Designing a minibinder against Photobacterium methionine sulfoxide reductase A

The most distinctive residue of this site was the target's very first methionine, which sat at the tip of an exposed strand running beside a helix. The target was methionine sulfoxide reductase A from Photobacterium (the sequence may be just one domain of it), and the binder was a 92-residue minibinder. The structures and binding effects described here may be plausible, but all were computed and none measured.

Target sequence: MSLKIKCEHMELTDLIKAVVSDYIEKMMVIDPEFKHLHVDIIKEDTGYAVDLNMDTEVFHKVSAKAHNVNLEECIKEAFFHFEKVVEKKAAHQ

Starting binder: QQQQQKKGNDVEFDFDDLEKVLRKLRIIYEKKFEKIIKENGGGSSTREAIALYARYRYAMRTLLRFFIFNDDATLEDLRRLLEILLEILDNQ

In the starting model, the binder's second strand and its flanking residues paired with the target's strand: N9, V11, F13 and F15 made backbone hydrogen bonds to target C7, I5, L3 and M1, respectively. The binder's second helix lay along the target helix, offering arginines to target D22 and E25 and nonpolar side chains to the surface from D14 to V29. Its first helix reached target M1, M28 and P32. Each mutant was made from the working design, meaning the best one so far.

1. F13R/R65S was predicted to bind far more weakly than the starting binder, which remained the working design. In the binder strand, R13 kept the backbone hydrogen bond to target L3 but lost the ring's packing against it, and V11 came off target I5. In the second helix, S65 only grazed target S21, where arginine had made a hydrogen bond along with a salt bridge to target D22. Either mutation could have accounted for the drop.

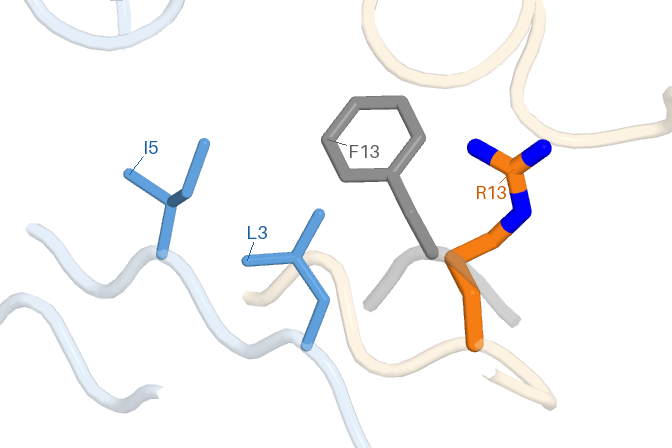
Binder mutation F13R beside target L3 and I5, with the old side chain in gray, the new one in orange and target residues in blue. Each close-up shows one of several predicted models, with close polar atoms joined by dashes; only those that persist from model to model count as bonds in the text.

2. F13Y ranked better and became the working design. Tyrosine kept both the backbone hydrogen bond and the packing that phenylalanine had with target L3, as might be expected of a similar ring against a leucine. The added hydroxyl showed no new partner, and binder R61 lost its salt bridge to target E25, so the contacts did not explain the gain.

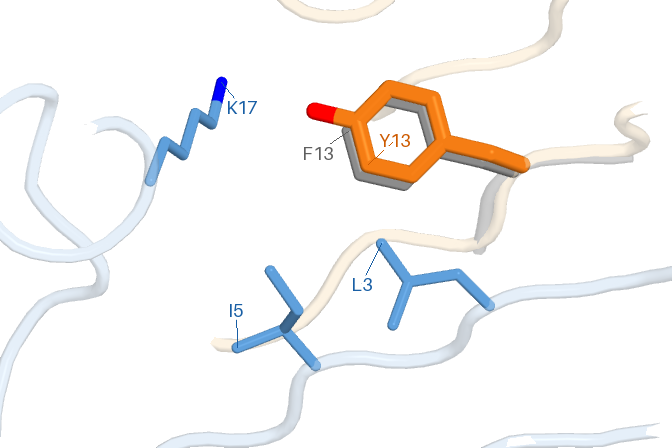
Binder F13Y with target L3, I5 and K17.

3. L18Y/R65K was expected to be a weaker binder and was dropped. In the first helix, Y18 rested against target M28, which leucine had hardly reached. K65 preserved the bonds to target S21 and D22 and replaced packing on A18 with a hydrogen bond to its backbone. However, binder R57 and M60 both lost target V29, so the bulkier tyrosine may have disturbed the neighboring helix.

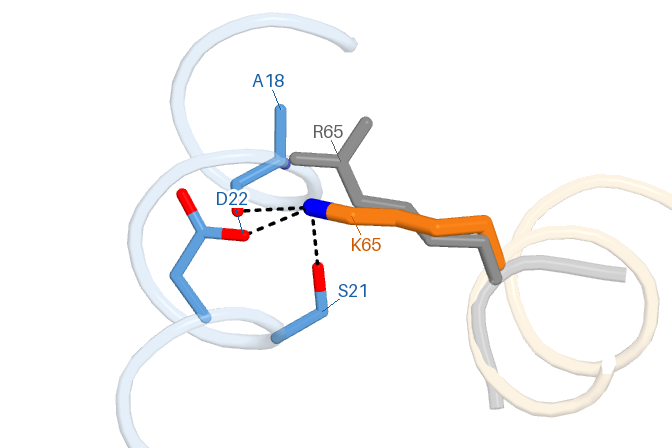
Binder R65K near target A18, S21 and D22.

4. N9H/M60E was predicted to diminish binding and was not kept. The binder's loop residue 9 held its backbone hydrogen bond to target C7 with either side chain. In the second helix, a methionine lying against target V29 became a carboxylate close to target E25. Repulsion between the acids was the likeliest cause, even though binder R61 regained its salt bridge to E25, but M60E was not tested alone.

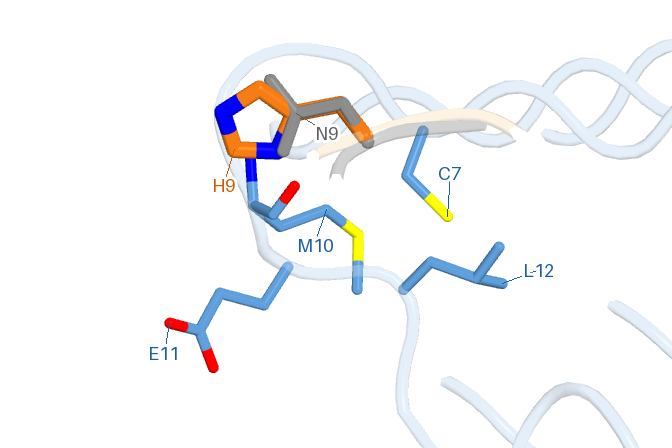
Binder N9H with target C7, M10, E11 and L12.

5. R65M/F69H ranked far worse, leaving the working design unchanged. Uncharged M65 gave up the salt bridge to target D22, the hydrogen bond to S21 and the packing on A18. A turn further along the binder helix, H69 retained target A18 but lost D14 and K17. Polar and nonpolar contacts thus went together, and new packing elsewhere, including binder M60 on target M28, apparently did not compensate.

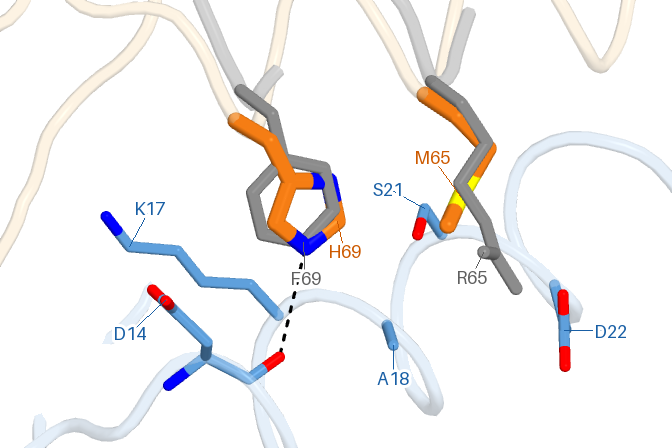
Binder F69H and R65M opposite target D14, K17, A18, S21 and D22.

6. K7P/I68L was predicted to bind more weakly and was set aside. Binder loop position 7 had no lasting contact with the target in either form, and L68 in the second helix leaned on target S21 as isoleucine had. The contacts offered no explanation, although proline might have restricted the loop.

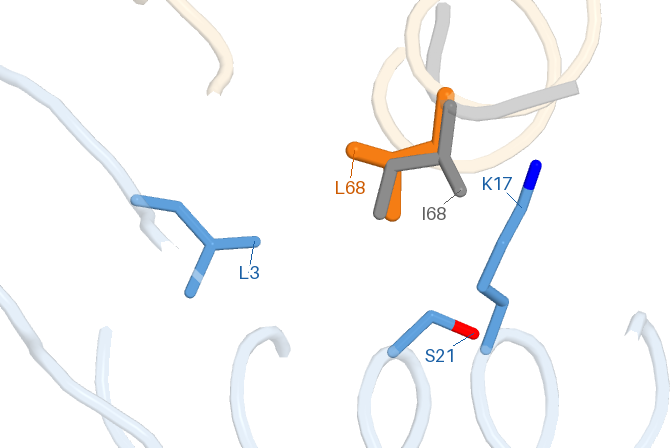
Binder I68L beside target L3, K17 and S21.

7. Q5K/E19Y ranked about the same and was not carried forward. K5, in the binder's first strand, only brushed target D14, where glutamine had made no consistent contact. In the first helix, Y19 kept glutamate's packing on target M1 and added packing and a hydrogen bond with target E33. Exposed hydrogen bonds compete with water, which may be why the addition brought no evident benefit.

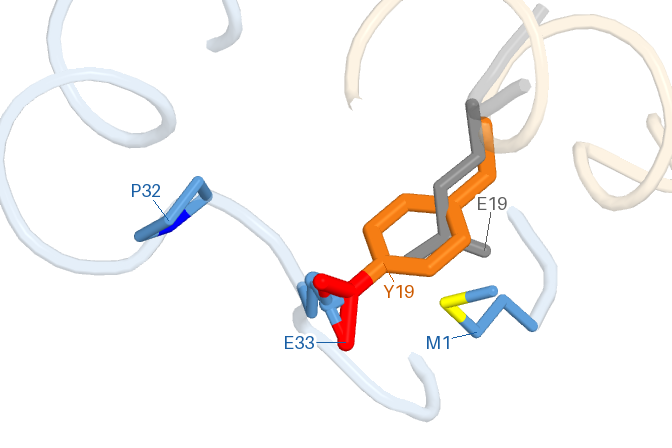
Binder E19Y with target M1, P32 and E33.

8. D16S left predicted binding essentially unchanged, so aspartate stayed. This residue, near the start of the binder's first helix, made only glancing contact with target M1 before and after. Its charge seemed to matter little in this setting.

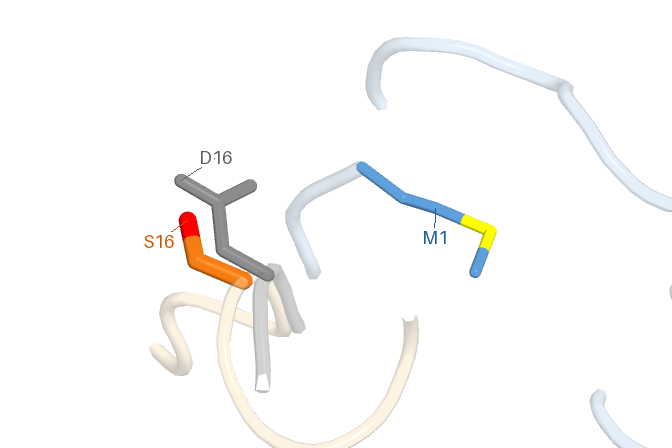
Binder D16S next to target M1.

9. E12Q was expected to bind about as well as the working design and was not adopted. The glutamate in the binder strand had skimmed target L3 and K4, while glutamine settled against K4. Closer packing may have been offset by removing a negative charge near a lysine, or both effects may have been small.

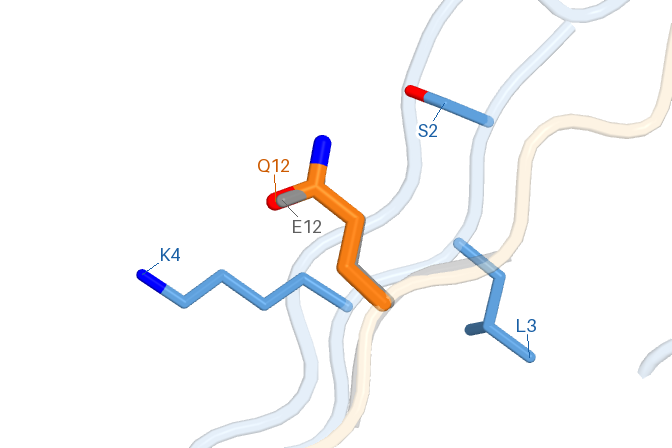
Binder E12Q across from target S2, L3 and K4.

10. R57A was predicted to diminish binding, and arginine was retained. From the second helix, R57 had formed a salt bridge with target E25 and packed against V29, whereas alanine scarcely reached E25. Binder R61 picked up a salt bridge to target D22 without restoring the ranking. As a single mutation, this suggested that the position benefited from arginine's reach, its charge or both.

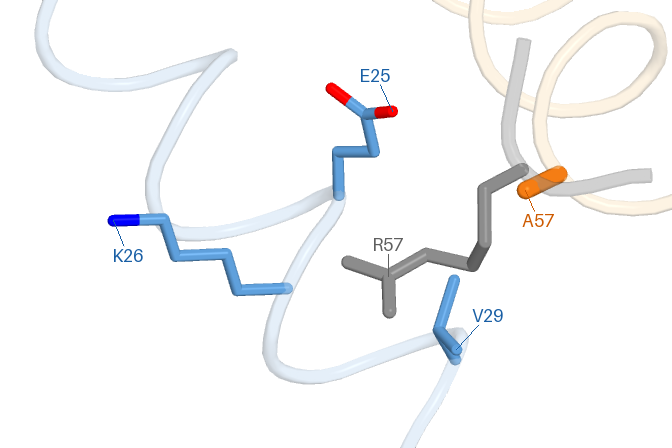
Binder R57A with target E25, K26 and V29.

11. D10E/F15M was predicted to bind more tightly, and both mutations joined F13Y in the working design. E10 lay against target K6, as aspartate had. At the start of the first helix, M15 kept the backbone hydrogen bond to target M1 and the packing on M1 and L3, but exchanged M28 for F34. Binder E12 and R57 gained packing on target K4 and E25, respectively, while R65 lost its hydrogen bond to target S21. Flexible methionine may have fitted this nonpolar corner better, though the longer acid near the target's lysines could also have helped.

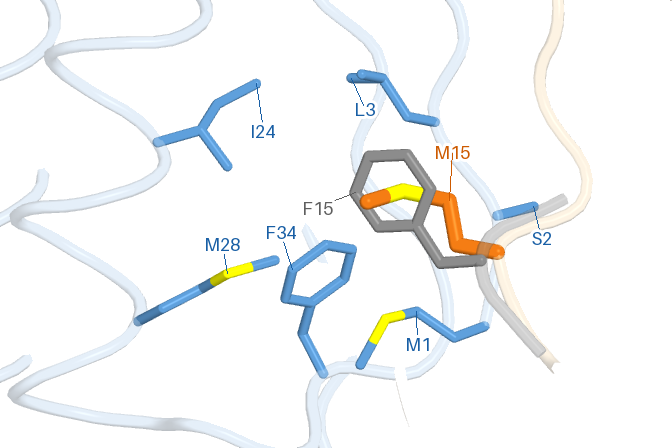
Binder F15M among target M1, S2, L3, I24, M28 and F34.

12. V11Y/E12A was expected to be a much weaker binder and was discarded. Y11 kept the backbone hydrogen bond to target I5 and the contact with L12, but its side chain left I5 for K17. Binder A12 lost the packing on target K4. Valine favors strands and fits tight spaces, so a large ring may have strained the pairing, but the alanine's share could not be separated.

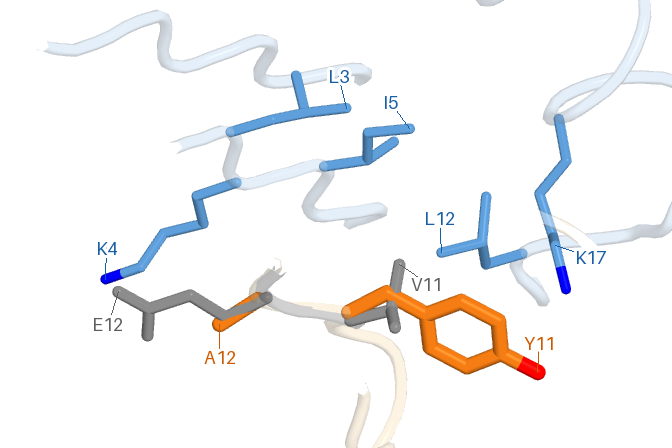
Binder V11Y and E12A with target L3, K4, I5, L12 and K17.

13. R23V/L64A ranked worse and went no further. Position 23 in the binder's first helix had no persistent target contact either way. L64, in the second helix, had spanned target S21, I24 and E25, and alanine reached only I24. Binder R57 and R61 also lost packing on the target helix, and G8 lost a backbone hydrogen bond to target L12. A gap left by the missing leucine seemed the more likely cause.

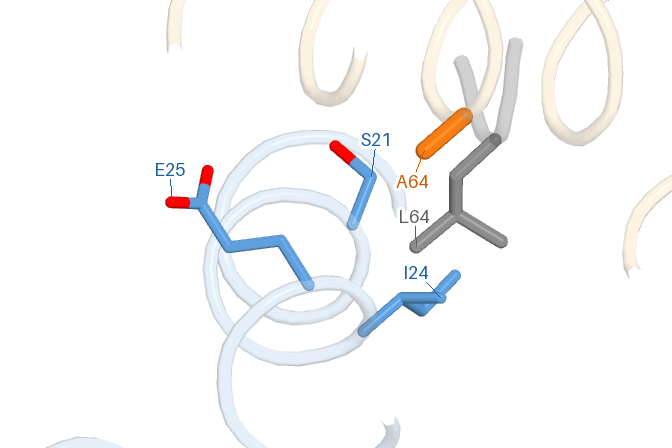
Binder L64A facing target S21, I24 and E25.

14. K31E/I68M made no clear difference to predicted binding, and the working design stood. Binder position 31, in the first helix, stayed out of the interface. Where I68 had rested on target K17, methionine packed against L3 and S21 and made a backbone hydrogen bond with K17. Binder Y13 and R65 gained hydrogen bonds too, a reminder that extra contacts need not improve a ranking.

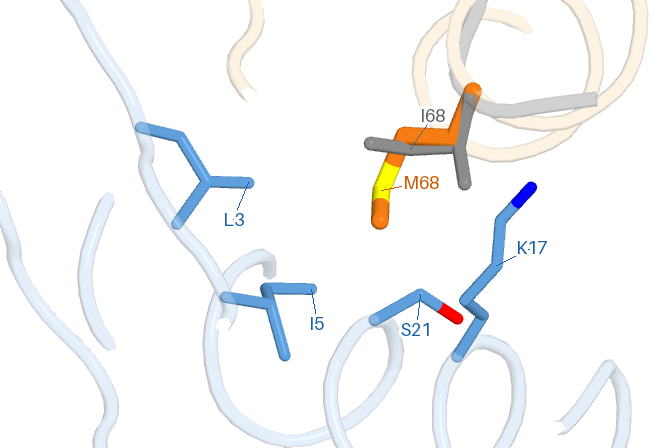
Binder I68M near target L3, I5, K17 and S21.

15. Y13Q/D14N was predicted to diminish binding sharply and was rejected. Binder residue 14 was at the fringe of target M1 in both forms. Q13 kept its backbone hydrogen bond to target L3 but lost the side-chain packing, and binder V11 slipped off target I5. The same pattern had accompanied F13R, suggesting that backbone pairing needed the support of a ring here, although neither replacement was tested alone.

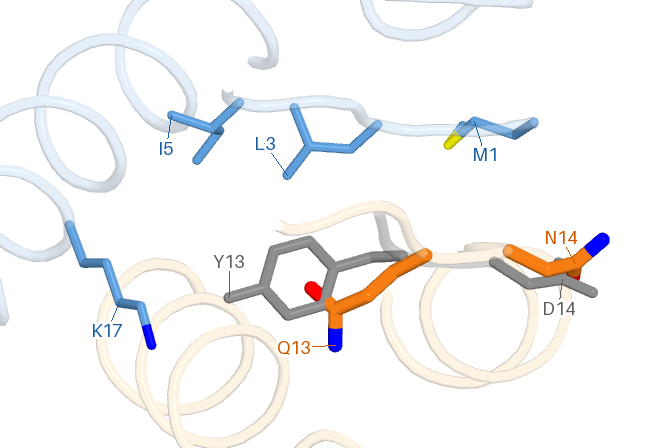
Binder Y13Q and D14N with target M1, L3, I5 and K17.

16. E19M/F69L was predicted to boost binding, and both mutations entered the working design. M19 extended the first helix's contact from target M1 to M28 and E33, plausibly because a flexible, uncharged chain suited the methionines and the nearby acid. L69 kept target D14 and K17 but released A18. Binder I68 gained target L3, while V11 and L22 lost their packing on target I5 and M28, respectively. The credit belonged to the pair.

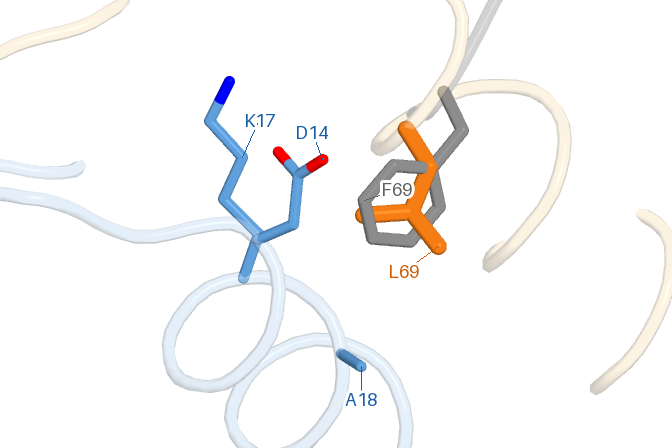
Binder F69L beside target D14, K17 and A18.

17. L64K ranked far worse, so leucine stayed. Lysine formed a salt bridge with target E25 but gave up the packing across S21, I24 and E25, and binder R57 and R61 lost packing on that helix as well. Despite the acid next door, this position appeared to need nonpolar bulk much more than a complementary charge.

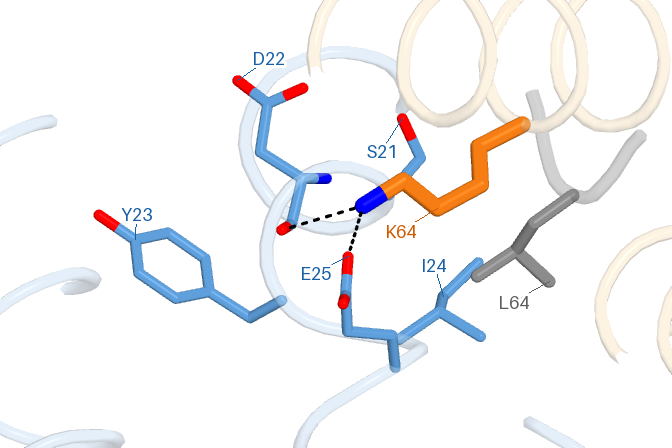
Binder L64K against target S21, D22, Y23, I24 and E25.

18. With L69W, the binder was predicted to bind more weakly, and the mutation was dropped. Tryptophan touched target A18 in place of leucine's D14 and K17, and binder M60 lost contact with target E25. Histidine had likewise been left with only A18. Leucine and phenylalanine both reached target D14 and K17, so fit probably mattered more than size.

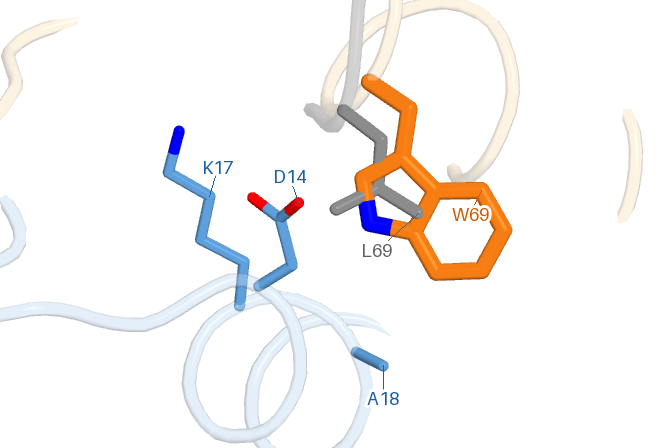
Binder L69W with target D14, K17 and A18.

19. M60K/L64K was expected to be a far weaker binder and was not kept. K60 retained methionine's packing on target E25, and both lysines formed salt bridges to that acid. However, the packing supplied by L64 vanished again, and binder R57 lost both target E25 and V29. The lysines may have crowded out the arginine, but L64K alone had already fared far worse, so the effect of M60K remained unclear.

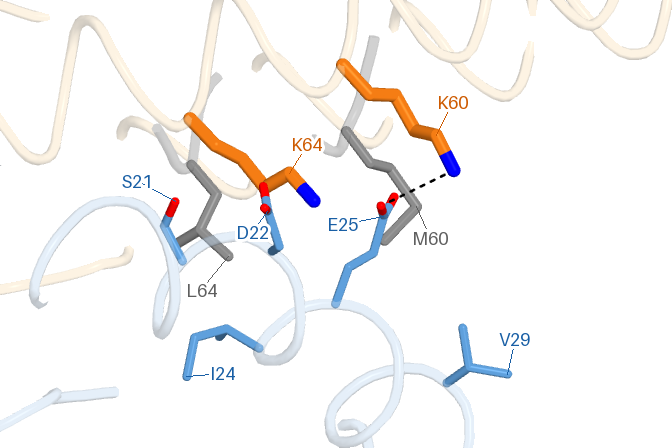
Binder L64K and M60K opposite target S21, D22, I24, E25 and V29.

The best design overall was mutant 16, carrying D10E/F13Y/F15M/E19M/F69L. It ranked far better than the starting binder, and its interface was predicted with confidence.

Final binder: QQQQQKKGNEVEYDMDDLMKVLRKLRIIYEKKFEKIIKENGGGSSTREAIALYARYRYAMRTLLRFFILNDDATLEDLRRLLEILLEILDNQ

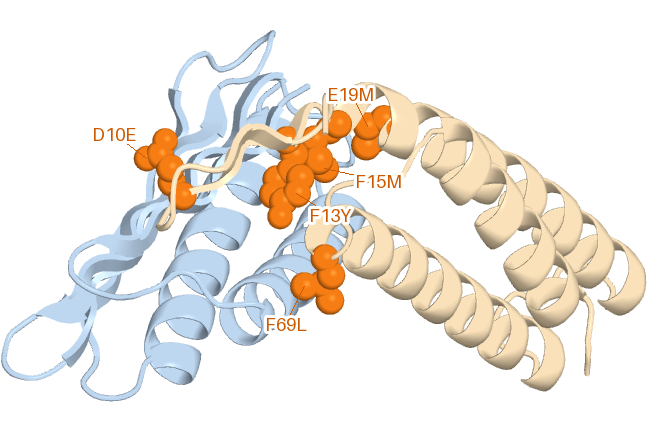
The final complex, with the target in pale blue, the binder in pale orange and side chains that differ from the start as orange spheres.

Along the target's strand, the predictions favored backbone pairing from binder positions 9, 11, 13 and 15, supported by suitable side chains. These were a compact valine at 11 and an aromatic ring at 13, preferably tyrosine, which finally lay on target L3 and I5. Methionines at 15 and 19 gathered around target M1, and E10 formed a salt bridge with target K4 in the final model, though each of these arrived with another mutation.

Along the target's helix, the predictions favored leucine at binder position 64, isoleucine or methionine at 68, and a nonpolar residue at 69 that reached target D14 and K17. Arginines at 57 and 65 flanked L64 and paired with target E25 and D22. The changes to avoid, as far as these predictions went, were lysine at 64, alanine at 57 and tryptophan at 69. Paired mutations also cautioned against shrinking 64, losing the ring at 13, enlarging 11, placing an acid at 60 or removing the charge at 65.